Shaping a nanobody against an SRPBCC family protein

The starting design is a 123-residue nanobody modelled against an SRPBCC family protein from Actinomycetes.

Target: MGTPNGTAGHTRPGSPMPGSPMAWGATQAEWDRNYPSDDGLRPGWLRMVRAVPCAAPPDAVWPWLCQLQVAPYSYDLLDNRGRRSPRHLTPGLTDLTVGQDFMTIFQLEEFVTRSRLTLSVKPGGPTRLFGAGWITYAVEPDGRGSRLVGALAFPERRGVLGAVSNALLPWGDLVMMRKQLLTLADLAAR

Starting design: QVQLVESGGGLAKPGGSLRLSCVATGTDFSLRRLGWYRQAPGKDRELVAEIIRKLTKYYADSVKGRFTISRDDAKNAVYLQMSDLKSEDTAVYYCNIIVREEKKVSTSRSDYWGQGTRVTVSS

Here is the predicted structure of the unmutated complex.
Amino acid sequence: MGTPNGTAGHTRPGSPMPGSPMAWGATQAEWDRNYPSDDGLRPGWLRMVRAVPCAAPPDAVWPWLCQLQVAPYSYDLLDNRGRRSPRHLTPGLTDLTVGQDFMTIFQLEEFVTRSRLTLSVKPGGPTRLFGAGWITYAVEPDGRGSRLVGALAFPERRGVLGAVSNALLPWGDLVMMRKQLLTLADLAAR
Amino acid sequence: QVQLVESGGGLAKPGGSLRLSCVATGTDFSLRRLGWYRQAPGKDRELVAEIIRKLTKYYADSVKGRFTISRDDAKNAVYLQMSDLKSEDTAVYYCNIIVREEKKVSTSRSDYWGQGTRVTVSS
Repeated sequence: MGTPNGTAGHTRPGSPMPGSPMAWGATQAEWDRNYPSDDGLRPGWLRMVRAVPCAAPPDAVWPWLCQLQVAPYSYDLLDNRGRRSPRHLTPGLTDLTVGQDFMTIFQLEEFVTRSRLTLSVKPGGPTRLFGAGWITYAVEPDGRGSRLVGALAFPERRGVLGAVSNALLPWGDLVMMRKQLLTLADLAAR
Repeated sequence: QVQLVESGGGLAKPGGSLRLSCVATGTDFSLRRLGWYRQAPGKDRELVAEIIRKLTKYYADSVKGRFTISRDDAKNAVYLQMSDLKSEDTAVYYCNIIVREEKKVSTSRSDYWGQGTRVTVSS
């Protein structure tokens, strides 16, 4: 009887890597990898993979990924209500527990210490307001430094208005995630 | 290889309850997406409920509030508690389990299906 068809999307690993805004900064190998966030993909969902280099090794980057518990590290005016994201590590954040909050509306689904963490939009209010969604942040060695990767899965919107939104939202998300990844990489390398 | 053992189907009256179980057996795997589909006579197979990784659950609108999916990682098992059963719930129910083999840097995944268990709700 075989595997059910209709798993998510045209953007699954093994496809030719698309351009921006779906992939940015990623290598073909990074696009081809299977991330835990891919488990959230369904028919009609979009997959995105972004990556930046970081001069710091994974052990130095990892605590900054954990900092996403307290701030988004993107454009603070836009998605942190104007509050400044901390520029020093907050004690105790590396002791992760499945289910804990990240970036206000996400919950921690899984992690591998010093390697990756995966978030999903919390049920209830957050899902009603923002829709479902999944993000994996991963850090991998690259020479003396590392690669910091953000992989996302979230639904397409439907209908005519959905088509316009699907074209625009991935670009907005790219702008925010690009800032986030670059900021975390810069902080880890200081 | 993964083998699925389903149980818990049968005959129920409207308003009644049944609990479906699906136990996966195998080596060197982790369960990533666990679900129940159903197929009524003459209809396409439809998703009933799923749990993705540890926390995220999804239910078809037709079963929300009546059915509950859960998992037991120690047993590699998924359960579907069906309550307030209705005649339109009559179908063959299929367990679907996606397994990721963790032995390599690049992971692969395989989808597995049970043979199906019949649920009949007689009015």

Residues are numbered sequentially along each chain, without an antibody numbering scheme. The binder's CDR2 loop lies across target E109 and W134, while arginines from all three CDRs gather around target D39. All structures and effects described here are computed predictions that no experiment has verified. Each step makes one or two swaps in the working design, the best so far, and is judged against it.

Problem: Binder R32 forms a salt bridge with target D39, and binder R100 sits near the like-charged target R116. Would R32Y+R100K disrupt binding?

Solution: Yes, predicted binding suffers, and the starting design stays. No reliable pose emerges. Tyrosine cannot replace the salt bridge, but either swap could be responsible.

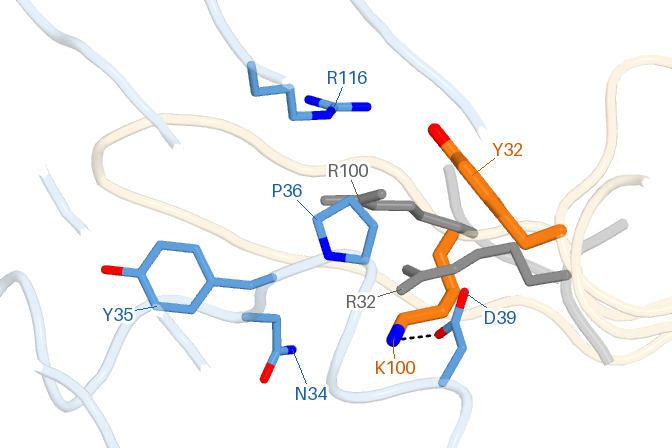
R32Y+R100K near target D39 and R116, with old side chains gray, new ones orange and target residues blue. These views use one predicted model apiece and draw its polar contacts as dashes; the text counts only contacts that most of the models share.

Problem: Binder L55 rests on target V98, Q107 and E109. Suppose L55S+R100S were present, also removing the charge near target R116. Would this be a poorer binder?

Solution: Yes, a poorer one in the model, with no trustworthy placement, so both swaps are dropped. Serine may be too small to cover leucine's patch, though R100S could also contribute.

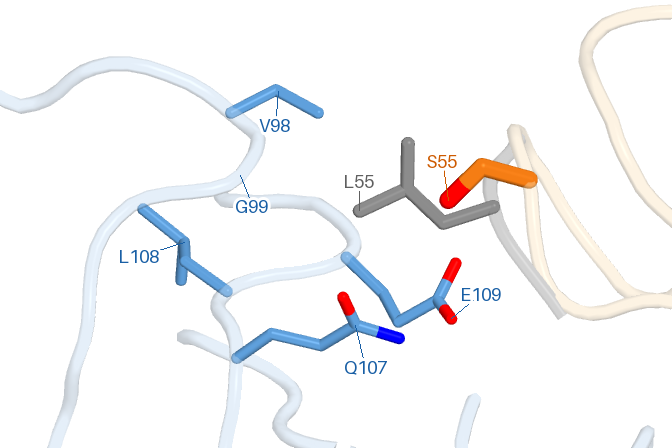
L55S, overlaid on the earlier pose, beside target V98, Q107 and E109.

Problem: Binder I52 packs against target D39, G40 and W134, and R100 is still near target R116. Explain what I52N+R100Q does to binding.

Solution: It is predicted to impair binding and is set aside. The pose is uncertain. Polar asparagine may be a poor partner for the tryptophan ring, but the swaps cannot be judged separately.

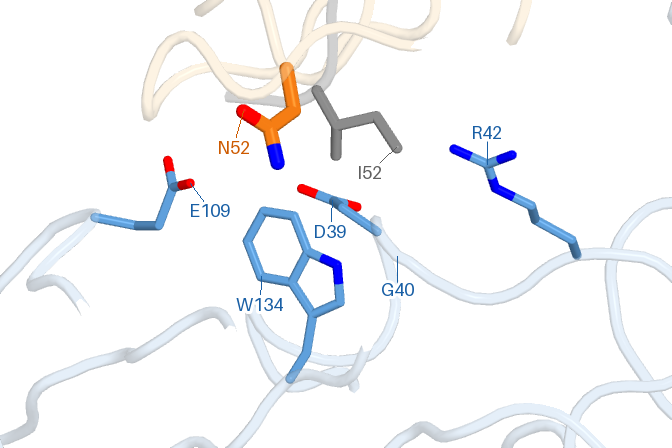
I52N, overlaid on the earlier pose, near target D39, G40 and W134.

Problem: Should I prioritize I52L, a lone swap at that same contact with target D39, G40 and W134?

Solution: No, expected binding falls, and I52 stays. The model finds no convincing pose. Leucine matches isoleucine in size and greasiness but branches farther from the backbone, so shape seems to matter here.

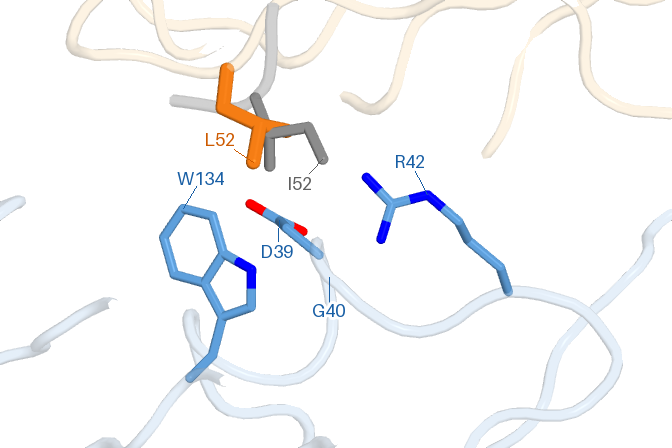
I52L beside target D39, G40 and W134.

Problem: Binder R53 pairs with target D39 and E110 and leans on W134, while binder L55 covers target V98, Q107 and E109. Would R53A+L55Y disrupt binding?

Solution: Yes, computed binding weakens, and the pair is discarded. The binder has no dependable placement. Alanine cannot make salt bridges and tyrosine may crowd the leucine site; either could account for the loss.

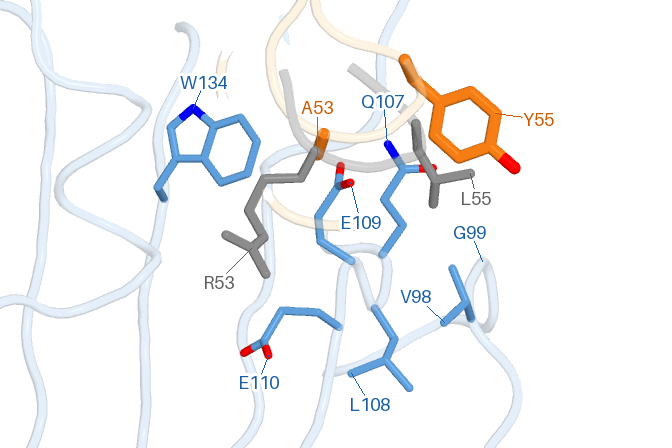
R53A+L55Y among target V98, Q107, E109, E110 and W134.

Problem: Binder I52 touches target D39, G40 and W134, and binder Y58 lies against target R42. Suppose I52V+Y58R were present. Would binding be poorer?

Solution: Yes, the prediction is poorer, so neither is kept. No clear pose forms. Valine may underfill the isoleucine site, and the new arginine may repel target R42.

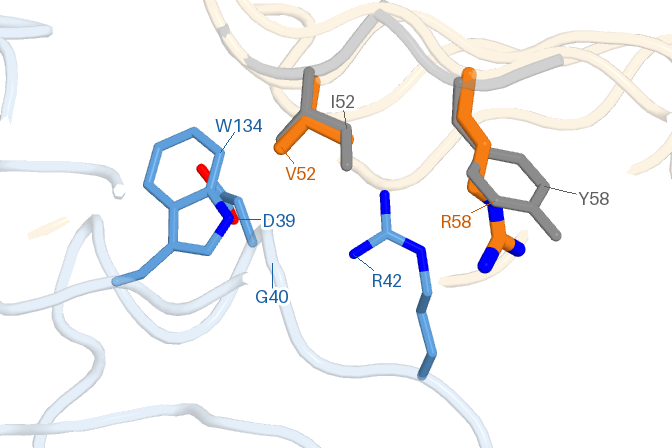
I52V+Y58R near target D39, R42 and W134.

Problem: Binder L55 sits on target V98, Q107 and E109, and binder Y58 on target R42. Explain what L55F+Y58F does to binding.

Solution: It probably impairs predicted binding, and the starting design stands. Without a settled pose, a bulky ring at 55 and a missing hydroxyl at 58 remain only possible explanations.

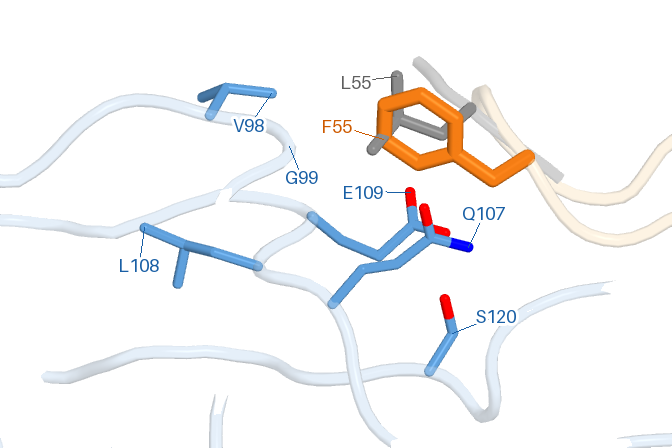
L55F beside target V98, Q107 and E109.

Problem: Binder K54 makes a backbone hydrogen bond to target E109. Binder R109 pairs with target D39 but lies near the positive target R12. Should I prioritize K54R+R109Q?

Solution: Yes, predicted binding rises, and both swaps enter the working design. R54 keeps the backbone bond and adds packing on target V98, while Q109 only grazes target G9 and T11. The pose shifts, bringing binder R33 against target H10 and breaking binder R32's salt bridge. Added packing, relief of charge repulsion, or both may explain the gain.

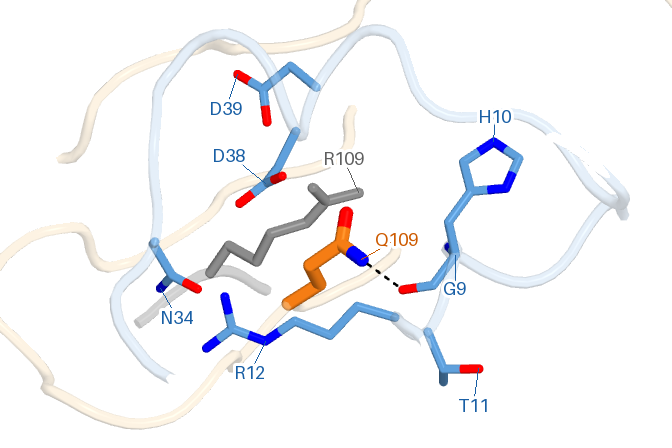
R109Q near target G9, T11, R12 and D39.

Problem: Binder R32 now simply packs against target D39, and binder V105 brushes target D32, R33 and N34. Would R32V+V105L disrupt binding?

Solution: No, modelled binding improves, and both are carried forward. V32 still touches target D39, and L105 settles against target R33 and Y35. Binder T107 gains a backbone hydrogen bond to target N34, and binder R53 trades packing on target P36 for E109, although binder R33 loses its bond to target L41. Leucine's longer reach plausibly helps, but neither swap is tested alone.

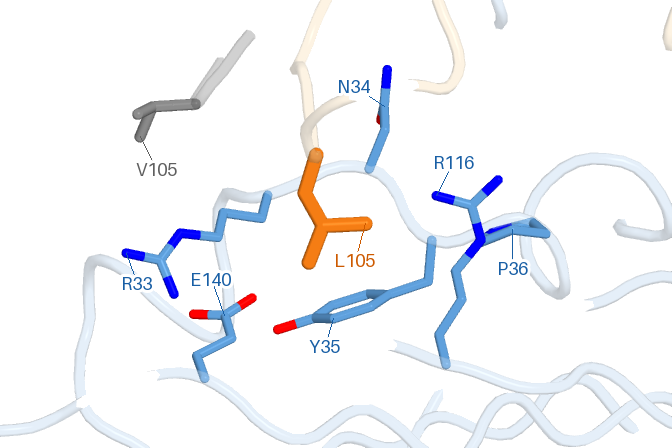
V105L beside target R33, N34 and Y35, with the old binder overlaid on the new pose.

Problem: Binder E102 forms a salt bridge with target R116 but is close to the negative target E110. Suppose E102D were present. Would this be a poorer binder?

Solution: No, a better one by prediction, and D102 joins the working design. It keeps both charge relationships and adds a backbone hydrogen bond to target R116. The shorter side chain may let the loop sit closer, apparently outweighing lost contacts with target H10 and G6 elsewhere.

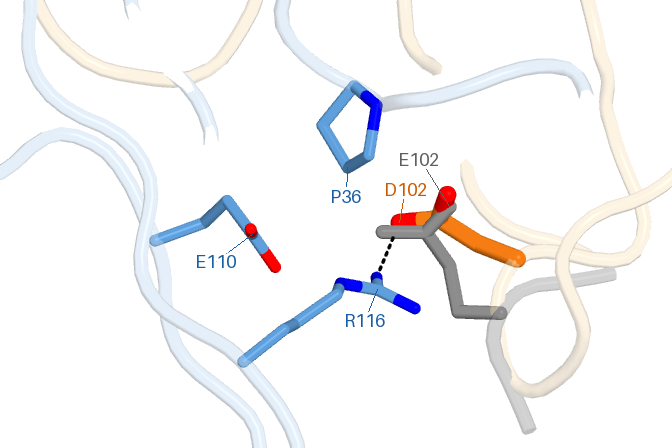
E102D near target E110 and R116.

Problem: Binder R33 hydrogen-bonds to the backbone of target D39. Binder T56 hydrogen-bonds to target E109 and S120 and touches W134. Explain what R33N+T56L does to binding.

Solution: It greatly impairs predicted binding and is rejected. No credible pose remains. Leucine lacks threonine's hydroxyl, and asparagine may fall short of the target backbone, so both swaps are suspects.

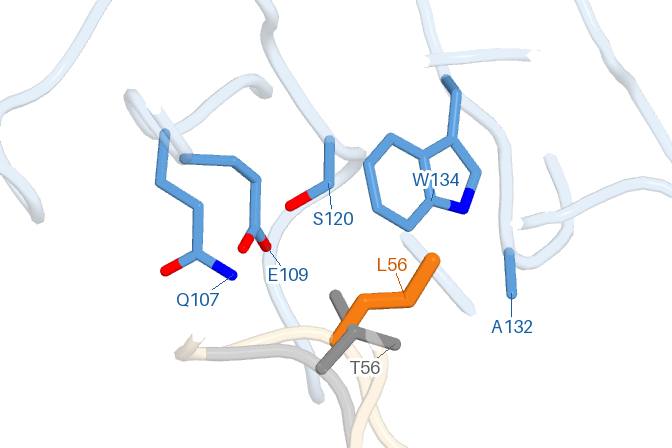
T56L among target E109, S120 and W134.

Problem: Binder I52 packs on target D39 and W134. Binder R100 by now touches target N34 and forms a salt bridge with D39. Should I prioritize I52K+R100L?

Solution: No, expected binding falls sharply, and the working design holds. The model cannot place this variant with confidence. The pair puts a charge into a hydrophobic contact and removes a salt bridge, either of which could be costly.

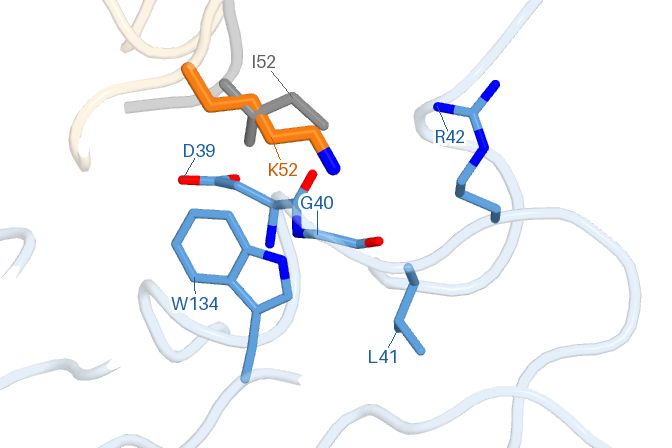
I52K, overlaid on the earlier pose, near target D39, R42 and W134.

Problem: Neither binder D28 nor binder S110 touches the target consistently. Would D28T+S110Y disrupt binding?

Solution: No, it enhances predicted binding, and both swaps are kept. The new residues make no steady contact either, though binder T107 gains packing on target R33. An indirect effect on loop shape is possible, but the contacts do not explain the result.

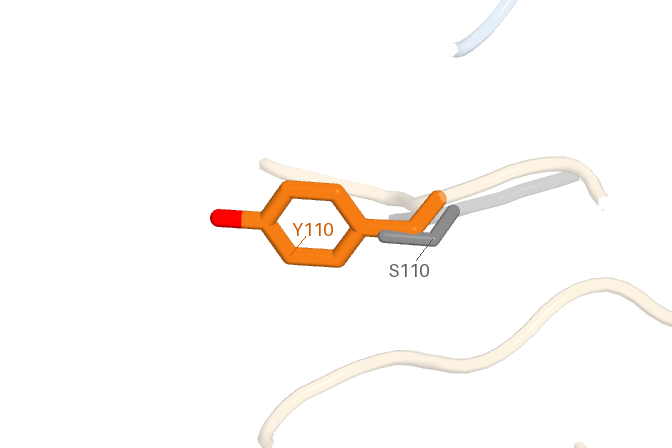
S110Y, with no target residue near enough to be drawn.

Problem: Binder L55 still covers target V98, Q107 and E109, with a backbone hydrogen bond to E109. Suppose L55D were present. Would binding be poorer?

Solution: Yes, poorer in the model, so leucine stays. Aspartate gives up those contacts and puts a negative charge beside target E109. The pose shifts: binder I52 leaves target D39, and binder R53 loses target P36 and its salt bridge to E110. New hydrogen bonds to target L41 and D39 seemingly cannot offset the lost packing and the repulsion.

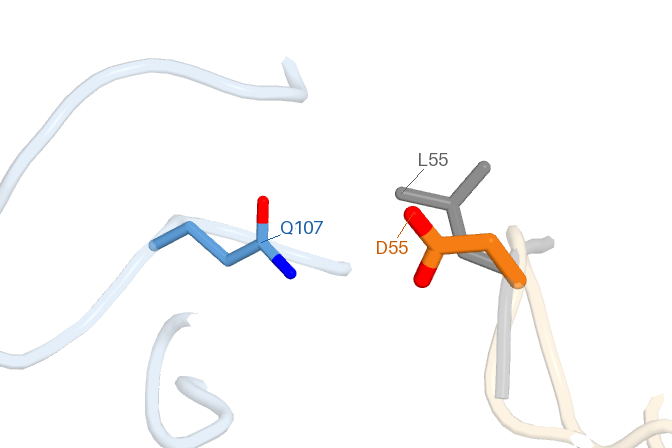
L55D near target Q107, with the old binder overlaid on the new pose.

Problem: Binder L55 holds its patch on target V98, Q107 and E109, while binder Q109 skims target T3 and N5. Explain what L55D+Q109R does to binding.

Solution: It severely impairs computed binding and is not adopted. R109 packs on target N34 and regains its salt bridge with D39, and hydrogen bonds appear elsewhere. Yet D55 again faces target E109, the pose shifts, and binder I52 and R53 suffer the same losses. Since L55D alone costs less, arginine at 109 seems to add harm here, which its own contacts do not explain.

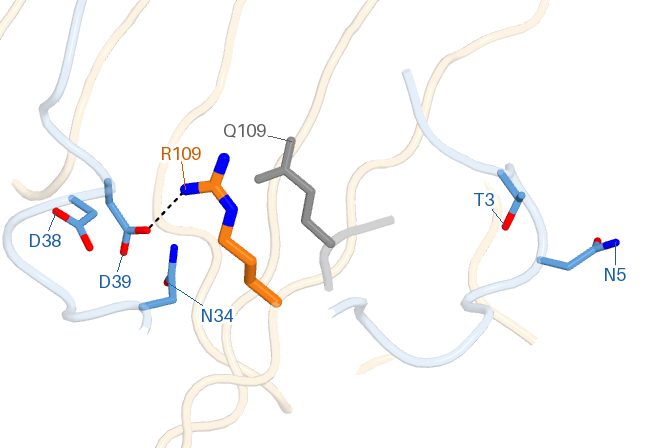
Q109R near target T3, N5, N34 and D39.

The best design overall carries D28T+R32V+K54R+E102D+V105L+R109Q+S110Y. Its predicted binding is far better than that of the start, and its interface is modelled with confidence.

Final design: QVQLVESGGGLAKPGGSLRLSCVATGTTFSLVRLGWYRQAPGKDRELVAEIIRRLTKYYADSVKGRFTISRDDAKNAVYLQMSDLKSEDTAVYYCNIIVREDKKLSTSQYDYWGQGTRVTVSS

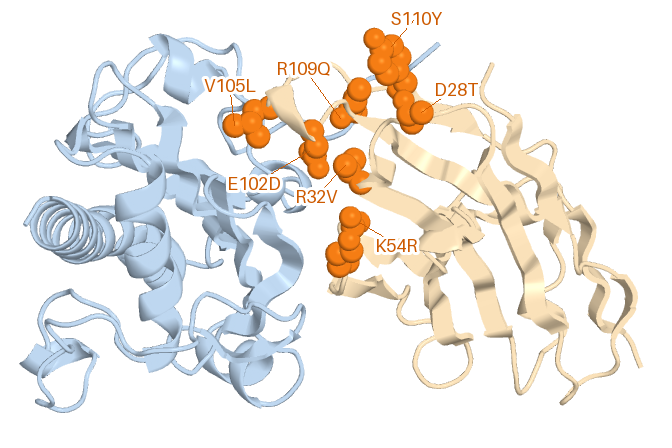
The final complex, with the target pale blue, the binder pale orange and the changed side chains as orange spheres.

For this target, the predictions favor a CDR2 that fits closely over target E109 and W134. That means isoleucine at binder 52, where even leucine fares worse, and leucine at 55 against target V98, Q107 and E109. The best design also keeps R53 to pair with target D39 and E110, T56 to hydrogen-bond to target E109 and S120, and E50 opposite target R42, and it adds R54 against target V98. Around target D39, it uses binder R33 and R100 for polar contacts and V32 for packing. In CDR3, the predictions favor aspartate at 102 near target R116 and, less directly, leucine at 105 against target R33 and Y35 and neutral glutamine at 109.

The predictions argue against reshaping position 52 or placing an acid at 55. Small or aromatic residues at 55, and replacements for binder R33, R53, T56, Y58 or R100, also look risky, although these appear only in paired swaps. An extra salt bridge to target D39 is not expected to make up for a disturbed CDR2.